# A helical minibinder against a Kribbella resolvase-like protein

A tyrosine, with a large aromatic ring and a polar tip, marks one side of the site studied here on a resolvase-like protein from Kribbella. Phenylalanines lie nearby, with charged residues around the rim. All structures were computed, and every change in binding reflects a prediction model's assessment of the interface rather than a measurement.

Target sequence: MTDYGLRTPTDRREQVELPRAYAYLCEDLLVCRSEVNRTKERLARFAASSNLELAAVFVGQDTRSTAGFGRLFEAVVRDEVKVVLVPSVLHLMVLGSPRRIKEYFEAATEARIITMP

Starting binder, 94 residues: MSLIEEMIELLEKAEEKLESGDKSYIKIFIENFEKFLKEYKELRKKRKYYFDGFLLLLIPILYRAYREIKKTGKFTSFSKNHFKALLRMLRKLK

A model of the two together, with the target as the first chain:
Amino acid sequence: MTDYGLRTPTDRREQVELPRAYAYLCEDLLVCRSEVNRTKERLARFAASSNLELAAVFVGQDTRSTAGFGRLFEAVVRDEVKVVLVPSVLHLMVLGSPRRIKEYFEAATEARIITMP
Amino acid sequence: MSLIEEMIELLEKAEEKLESGDKSYIKIFIENFEKFLKEYKELRKKRKYYFDGFLLLLIPILYRAYREIKKTGKFTSFSKNHFKALLRMLRKLK
Repeated sequence: MTDYGLRTPTDRREQVELPRAYAYLCEDLLVCRSEVNRTKERLARFAASSNLELAAVFVGQDTRSTAGFGRLFEAVVRDEVKVVLVPSVLHLMVLGSPRRIKEYFEAATEARIITMP
Repeated sequence: MSLIEEMIELLEKAEEKLESGDKSYIKIFIENFEKFLKEYKELRKKRKYYFDGFLLLLIPILYRAYREIKKTGKFTSFSKNHFKALLRMLRKLK
């Protein structure tokens, strides 16, 4: 047994390159800077375990600001990214209704928002 | 909301013309978008327009795309992709 809980590099699919993913988080929902860093690590580990390249993390300051989420939206459309990771649906409360925001974002961009377990 | 419906009609016409390459439509688009922005500003000034959060997200993006079209006289790949995305989003707001 050569794999003590680790996957070998050769278990990748036949795809030429990994699909890119972006992530979004709202900083105000996290207690401190170290929790922000840990959350970014969790997002990166989830992307890796899902065979995705986490190419960027977009950070909104709070749930009342649209600027960070707007930058995510523009980047997803520009770069044709198909997957967006968020730590939980609460981070989509930037416009007050996480389920509506998820639905509209996915329709507009044709990307999928995936929440962390 | 008639303001969102007006923008949907504008963007549907623009999407149609983007595929045909009709340069004459650029002038029509600019004039209609300027009318939309004027109406939006008037509603905001009078505080009679309830701002849906998605509209607040869309207006800066639409303004940037409009500025680029006005400057360049063409629908760039950036504006084309963003107009298609915005049209899909606006249809959900309807």

Binder helix 3 laid F54 against the target's Y104, L57 against its F69 and I61 against its F73, while binder R64 formed a salt bridge with target E74. Helix 4 ran from the target's V77 to its Y104 and A108. A script made each design from the running best, and changed positions always refer to the binder.

## The aromatic face

The first design changed F to D at position 54 and R to N at position 64. In this model, the pair appeared to leave the binder far worse at binding, with no reliable placement on the target. The ring had rested against the target's R100, I101 and Y104, and the arginine had paired with its E74, so a nonpolar contact and a salt bridge were given up together.

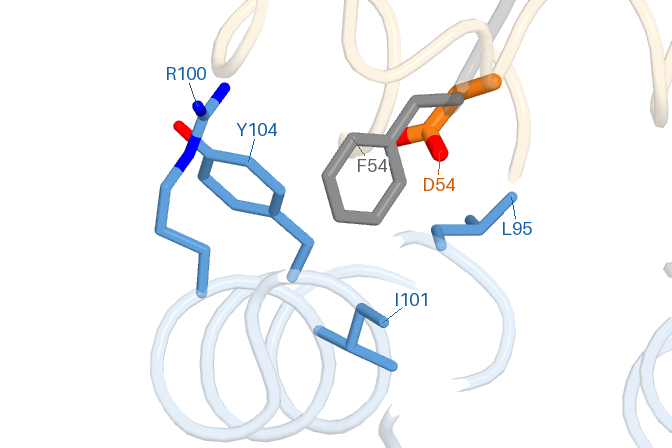
F to D at position 54, overlaid on the earlier pose near target R100, I101 and Y104, with the old side chain gray, the new one orange and target residues blue. Each close-up shows one of several predicted models, with close polar atoms joined by dashes; the text goes by what most predictions agree on, which may be fewer bonds.

With L to M at position 93, predicted engagement of the target intensified, and this design became the running best. Both side chains touched target Y104, but the unbranched, flexible methionine may have let helix 4 settle more closely. Consistent with this, binder F78, H82 and A85 gained contacts with target E74, F73 and A108, respectively.

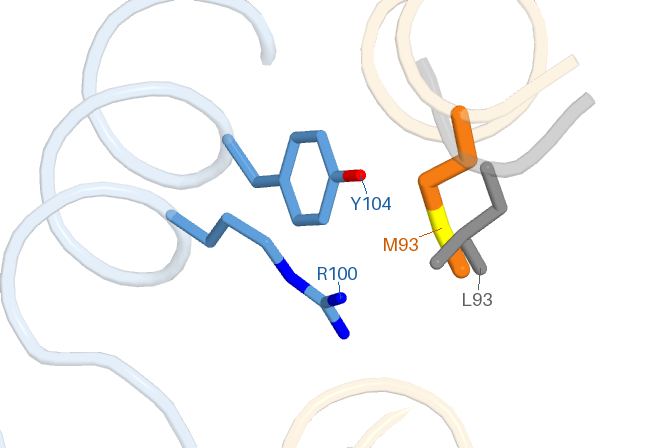
L to M at position 93, beside target R100 and Y104.

F to V at position 51, A to E at 85, M to F at 89 and M to N at 93, placed in the running best, shifted predicted binding very unfavorably. No credible complex emerged. Position 51 had lacked a steady contact, but the others had met the target's V77, F73, Y104 and A108, a largely nonpolar surface probably ill suited to a carboxylate or an amide.

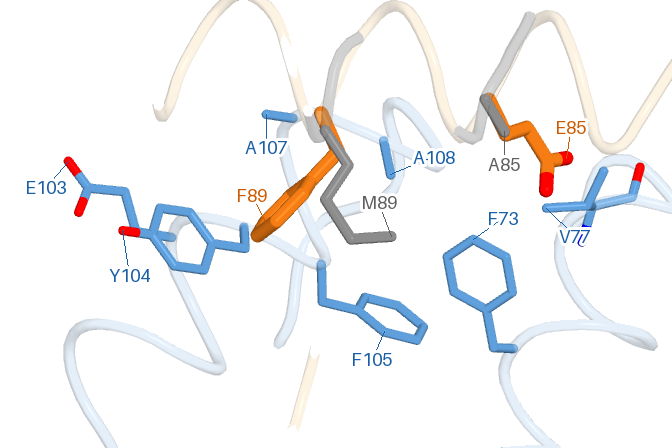
A to E at position 85 and M to F at 89, overlaid on the earlier pose near target F73, V77, Y104 and A108.

Changing L to S at position 56 and I to M at 61 appeared to leave the modelled binder far worse at binding, its orientation uncertain. The leucine had touched target L95, and the isoleucine target F73 and E74. Lost nonpolar surface or lost branching could have been responsible.

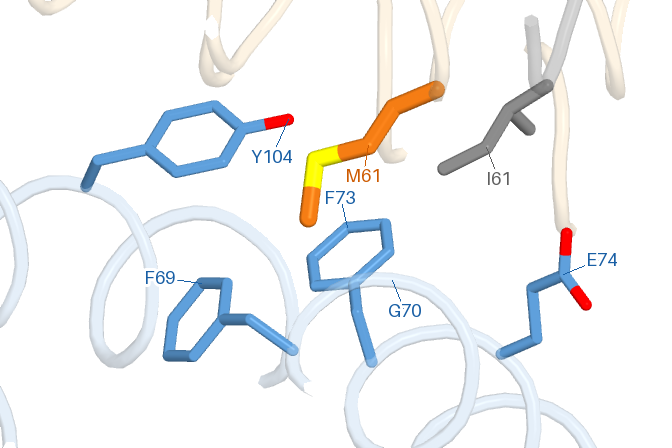
I to M at position 61, near target G70, F73 and E74.

In the variant with F to I at position 51, H to Y at 82, M to W at 89 and K to M at 92, predicted engagement waned. The tyrosine hydrogen-bonded to target E74 but lost histidine's contact with target F73, while the tryptophan additionally reached target F105. Position 92 kept its partners, and 51 still had none. The added contacts did not explain the decline.

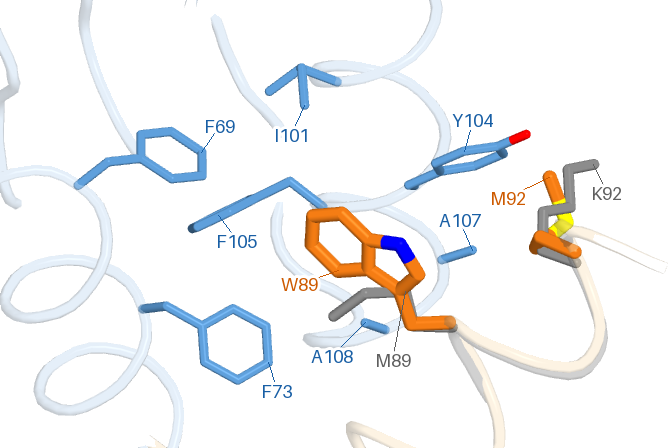
M to W at position 89 and K to M at 92, near target F73, Y104, F105 and A108.

## Helix 3 and its neighbours

L to R at position 56, R to E at 64, S to N at 77 and M to L at 93 moved predicted binding sharply for the worse, leaving no dependable pose. Glutamate at 64 would probably have repelled target E74, the arginine's former partner. The design also put a charge beside target L95 and undid the favorable methionine.

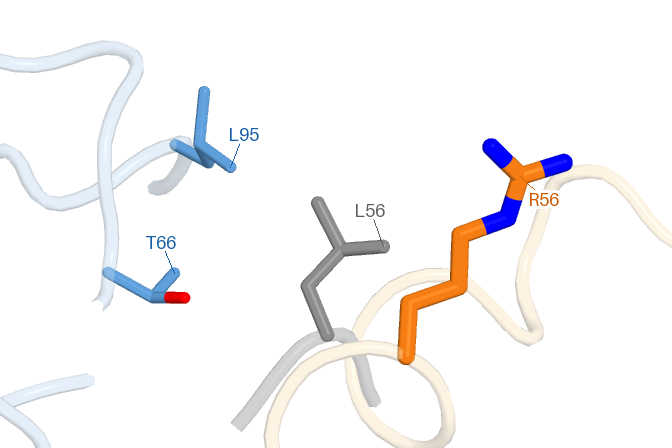
L to R at position 56, overlaid on the earlier pose near target T66 and L95.

The next design changed F to L at position 54, L to E at 56, L to F at 57 and M to L at 93. It appeared far worse at binding in the model, which could not place it securely. All four positions had made nonpolar contacts, with the target's I101, Y104, F105, L95 and F69, so no single cause stood out.

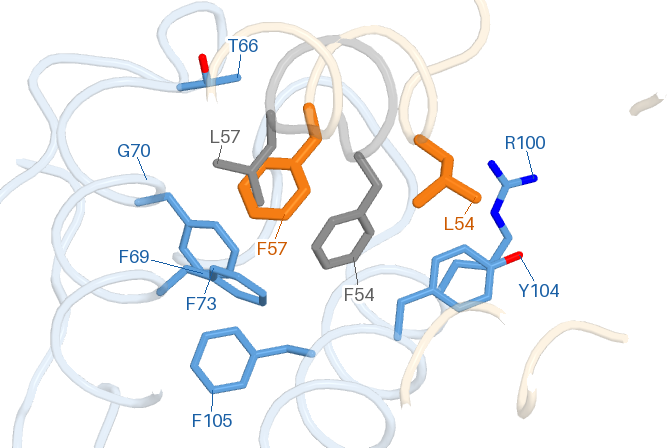
L to F at position 57 and F to L at 54, overlaid on the earlier pose near target F69, F73, Y104 and F105.

With F to T at position 51, L to F at 57, F to K at 78 and R to N at 88, predicted engagement fell steeply and the pose became doubtful. Binder R88 had hydrogen-bonded to the backbone of target A107 and A108, which the shorter asparagine might not reach. A ring at 57 may also have crowded target F69.

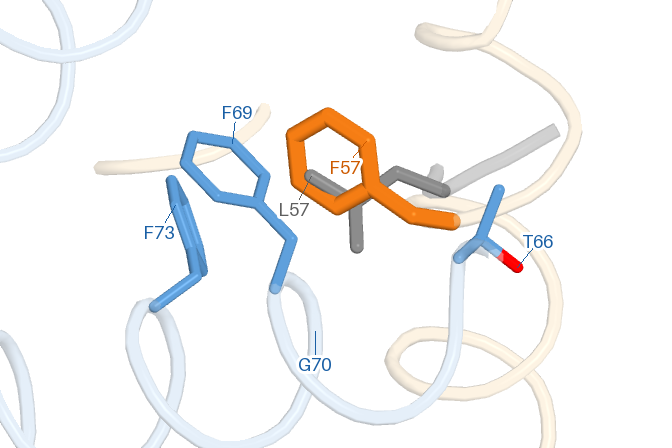
L to F at position 57, near target T66, F69, G70 and F73.

P to E at position 60, alone, shifted predicted binding very unfavorably, and no trustworthy complex formed. The proline had made no steady target contact, so contacts offered no explanation. Because proline can bend a helix, it may have shaped helix 3 for the site, although the new charge could also have mattered.

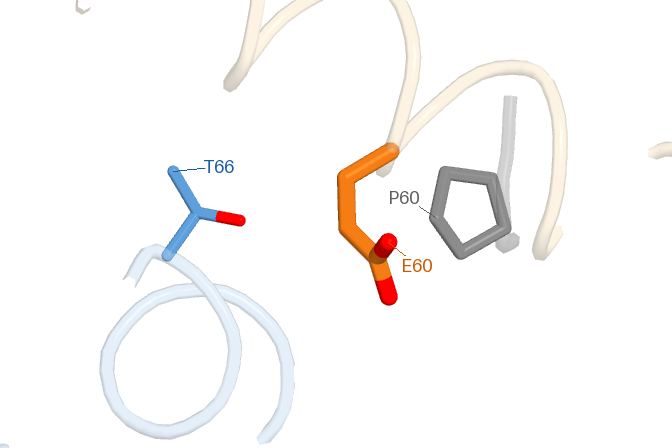
P to E at position 60, near target T66.

Changing G to K at position 53 and L to K at 57 appeared to make the modelled binder much poorer at binding, with no settled position. The glycine had grazed target L95 and the leucine had lain against target F69. Long, charged side chains were plausibly hard to accommodate there.

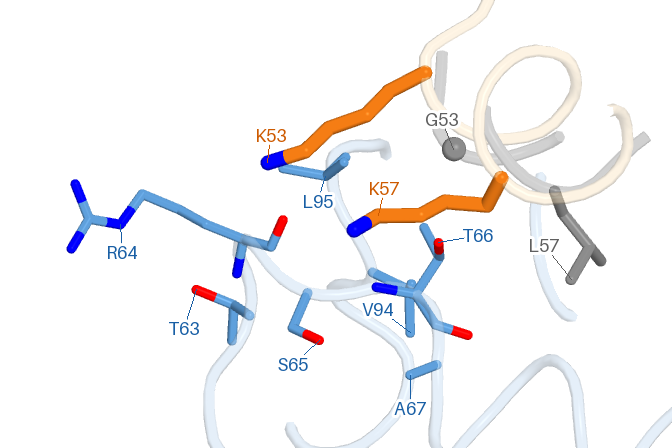
L to K at position 57 and G to K at 53, overlaid on the earlier pose near target T66, V94 and L95.

For the variant with F to Y at position 54 and L to E at 56, predicted engagement waned greatly, leaving the arrangement unresolved. The changes brought a hydroxyl toward target I101, Y104 and F105 and a carboxylate toward target L95. Either polar group may have been costly to bury.

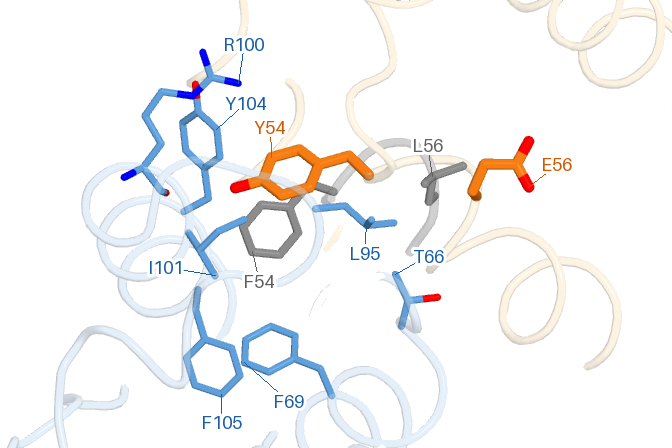
F to Y at position 54 and L to E at 56, overlaid on the earlier pose near target L95, I101, Y104 and F105.

L to I at position 18 and I to Q at 61 shifted predicted binding unfavorably. Position 18, in helix 1, had no steady target contact before or after. Glutamine still met target F73 and E74, but an amide probably suited the ring less well than isoleucine had, and binder H82 lost touch with that ring.

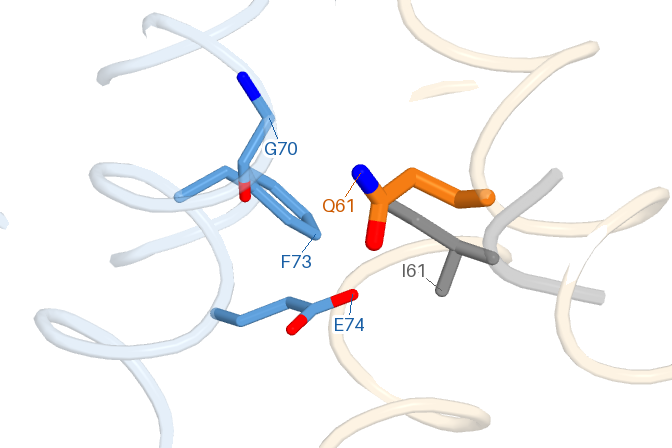
I to Q at position 61, beside target G70, F73 and E74.

F to D at position 54, now on its own, appeared to leave the binder far worse at binding in the model, again without a reliable pose. This change was therefore damaging even with the salt bridge residue at 64 retained. A short, charged side chain presumably could not replace the ring against target I101, Y104 and F105.

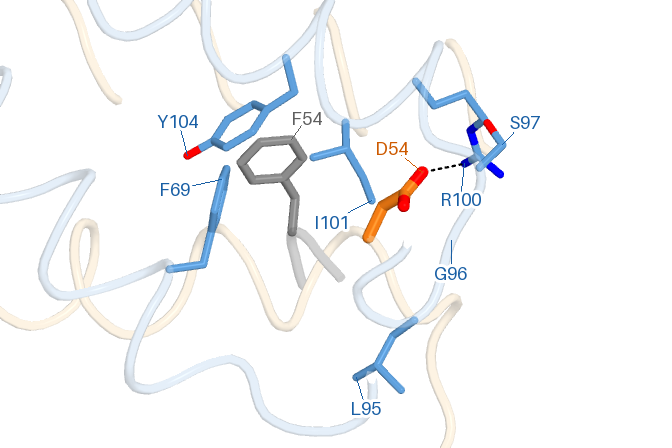
F to D at position 54, near target R100, I101 and Y104.

## Helix 4 and the charged rim

With Y to A at position 66, S to E at 77, F to L at 78 and N to K at 81, predicted engagement intensified, and the running best took on all four changes. Where asparagine had only brushed target V77, lysine formed a salt bridge with target E80 and a hydrogen bond to the backbone of target R78. Position 78 exchanged target E74 for R78, binder H82 left target F73, and positions 66 and 77 still lacked steady contacts. The lysine was a plausible contributor, but was never tested alone.

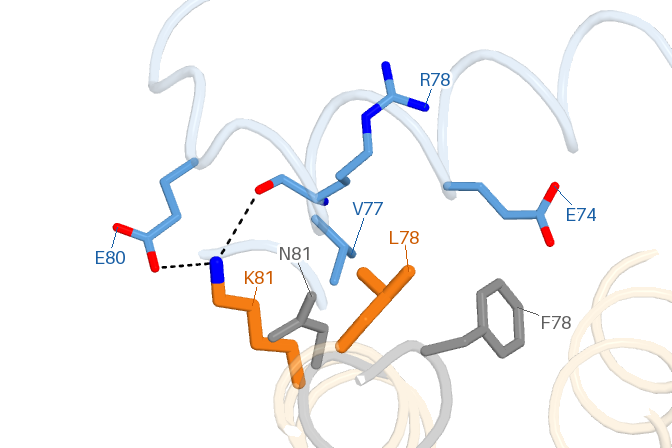
N to K at position 81 and F to L at 78, near target E74, V77, R78 and E80.

L to R at position 56, R to K at 64, A to G at 85 and R to E at 88 moved predicted binding in an unfavorable direction. The pose shifted, and binder I61 left target F73 and E74. The salt bridge to target E74 disappeared, as did the hydrogen bonds to target T66, A107 and A108, while the glycine no longer met target F73 or V77. New contacts from binder L58 and L78 apparently did not compensate.

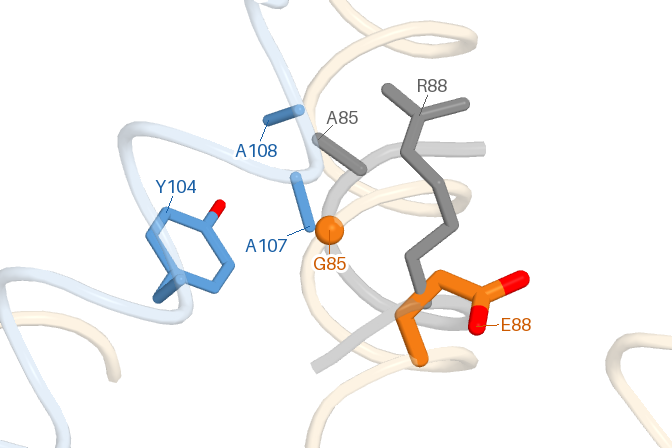
R to E at position 88 and A to G at 85, with the old binder overlaid on the new pose near target Y104, A107 and A108.

In this model, I to N at position 61 appeared to leave the binder worse at binding. Isoleucine had sat firmly against target F73 and E74, whereas asparagine only skimmed them and G70. Binder F54 gained target F105, but binder A85 lost target F73. Together with the glutamine and methionine designs, this suggested a preference for a branched, nonpolar side chain.

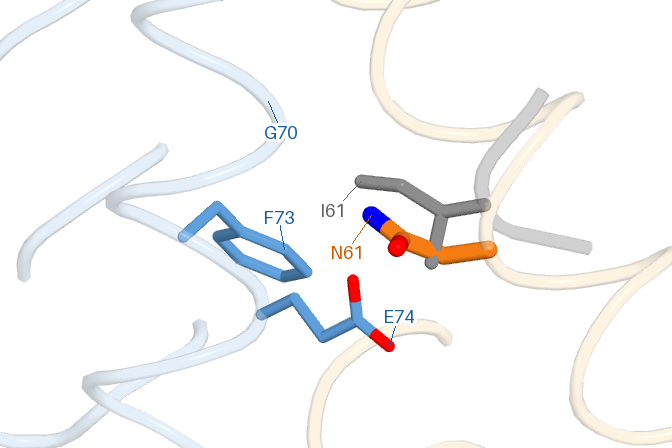
I to N at position 61, beside target G70, F73 and E74.

With K to L at position 81, A to L at 85, K to H at 92 and M to H at 93, predicted engagement dropped sharply, and no convincing complex remained. The lysines had formed salt bridges with target E80 and E103, which leucine and a mostly neutral histidine would not readily replace. Leucine at 85 may also have crowded target F73 and V77.

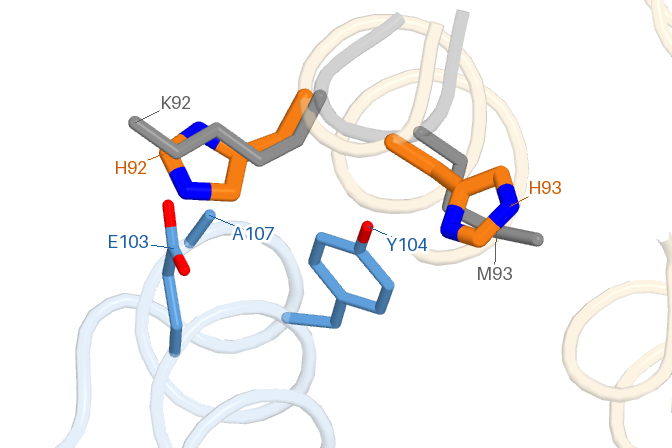
K to H at position 92 and M to H at 93, overlaid on the earlier pose near target E103, Y104 and A107.

## The centre of the interface

D to S at position 52 and M to A at 89 shifted predicted binding favorably, and both passed into the running best. Methionine had touched target F73, Y104 and A108, whereas alanine kept only A108. However, binder F54 now reached target F73 and F105, the serine lightly touched target L95, and binder G53 formed a backbone-to-backbone hydrogen bond with that leucine. Removing bulk, charge or both may have let helix 3 sit closer.

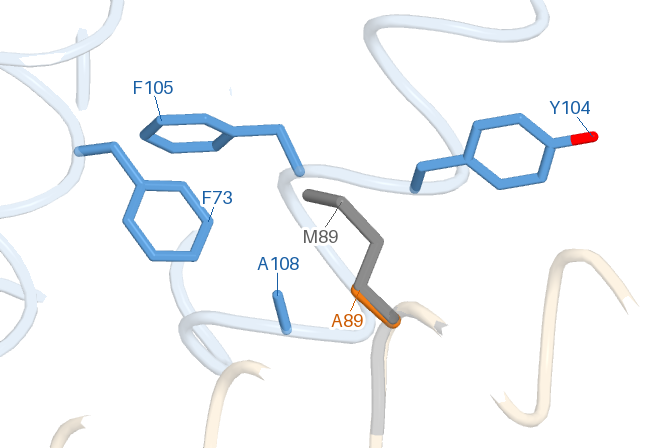
M to A at position 89, near target F73, Y104, F105 and A108.

Changing L to F at position 57 and I to Q at 61 appeared to leave the modelled binder worse at binding. The new ring gained target F73 but lost T66, and glutamine lost target E74. Binder F54, L58 and A85 all lost contact with target F73, suggesting that the changes disturbed the fit around it.

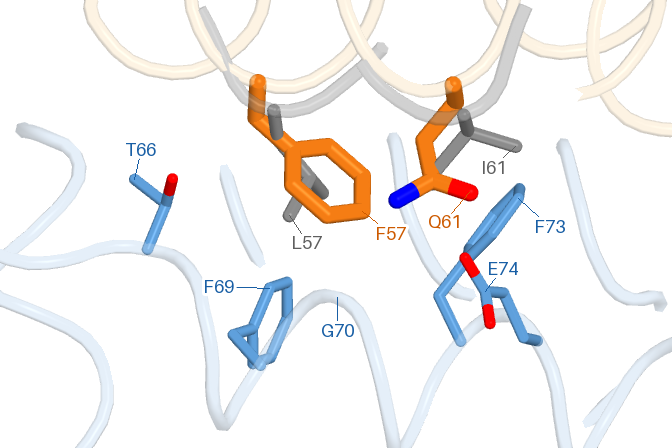
L to F at position 57 and I to Q at 61, near target T66, F69, G70, F73 and E74.

## The assembled interface

The best design overall carried S52, A66, E77, L78, K81, A89 and M93. It had a confidently modelled interface and was predicted to bind far better than the starting binder.

Its sequence: MSLIEEMIELLEKAEEKLESGDKSYIKIFIENFEKFLKEYKELRKKRKYYFSGFLLLLIPILYRAAREIKKTGKFTELSKKHFKALLRALRKMK

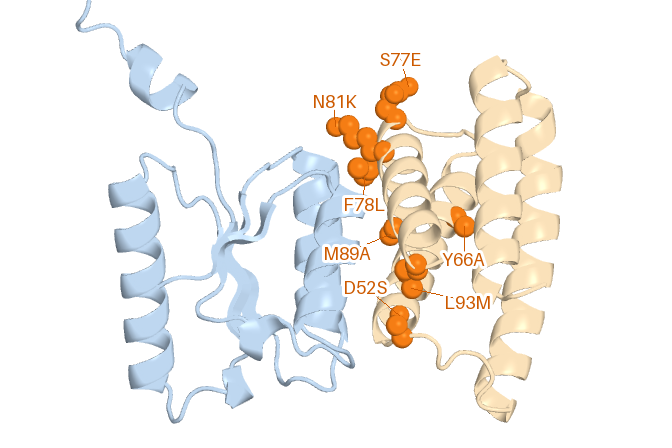
The final complex, with the target pale blue, the binder pale orange and side chains that differ from the start as orange spheres.

## What the target wants from a binder

The predictions favored nonpolar side chains of the right size over the target's F69, F73 and Y104. Single changes supported phenylalanine at binder position 54, isoleucine at 61 and methionine at 93, along with proline at 60 despite its lack of steady contact. Evidence from combined changes was less direct, but favored leucine at 56 and 57, glycine at 53 beside target L95, and small alanines at 85 and 89.

At the rim, the favored design set positive binder residues against target acids: R64 with E74, K81 with E80 and K92 with E103. Binder R88 also hydrogen-bonded to the backbone of target A107 and A108.

The predictions argued against charge at 54, polar side chains at 61 and glutamate at 60. More tentatively, they disfavored large rings at 57 and 89, added bulk at 53 and 85, and loss of the rim's positive charges.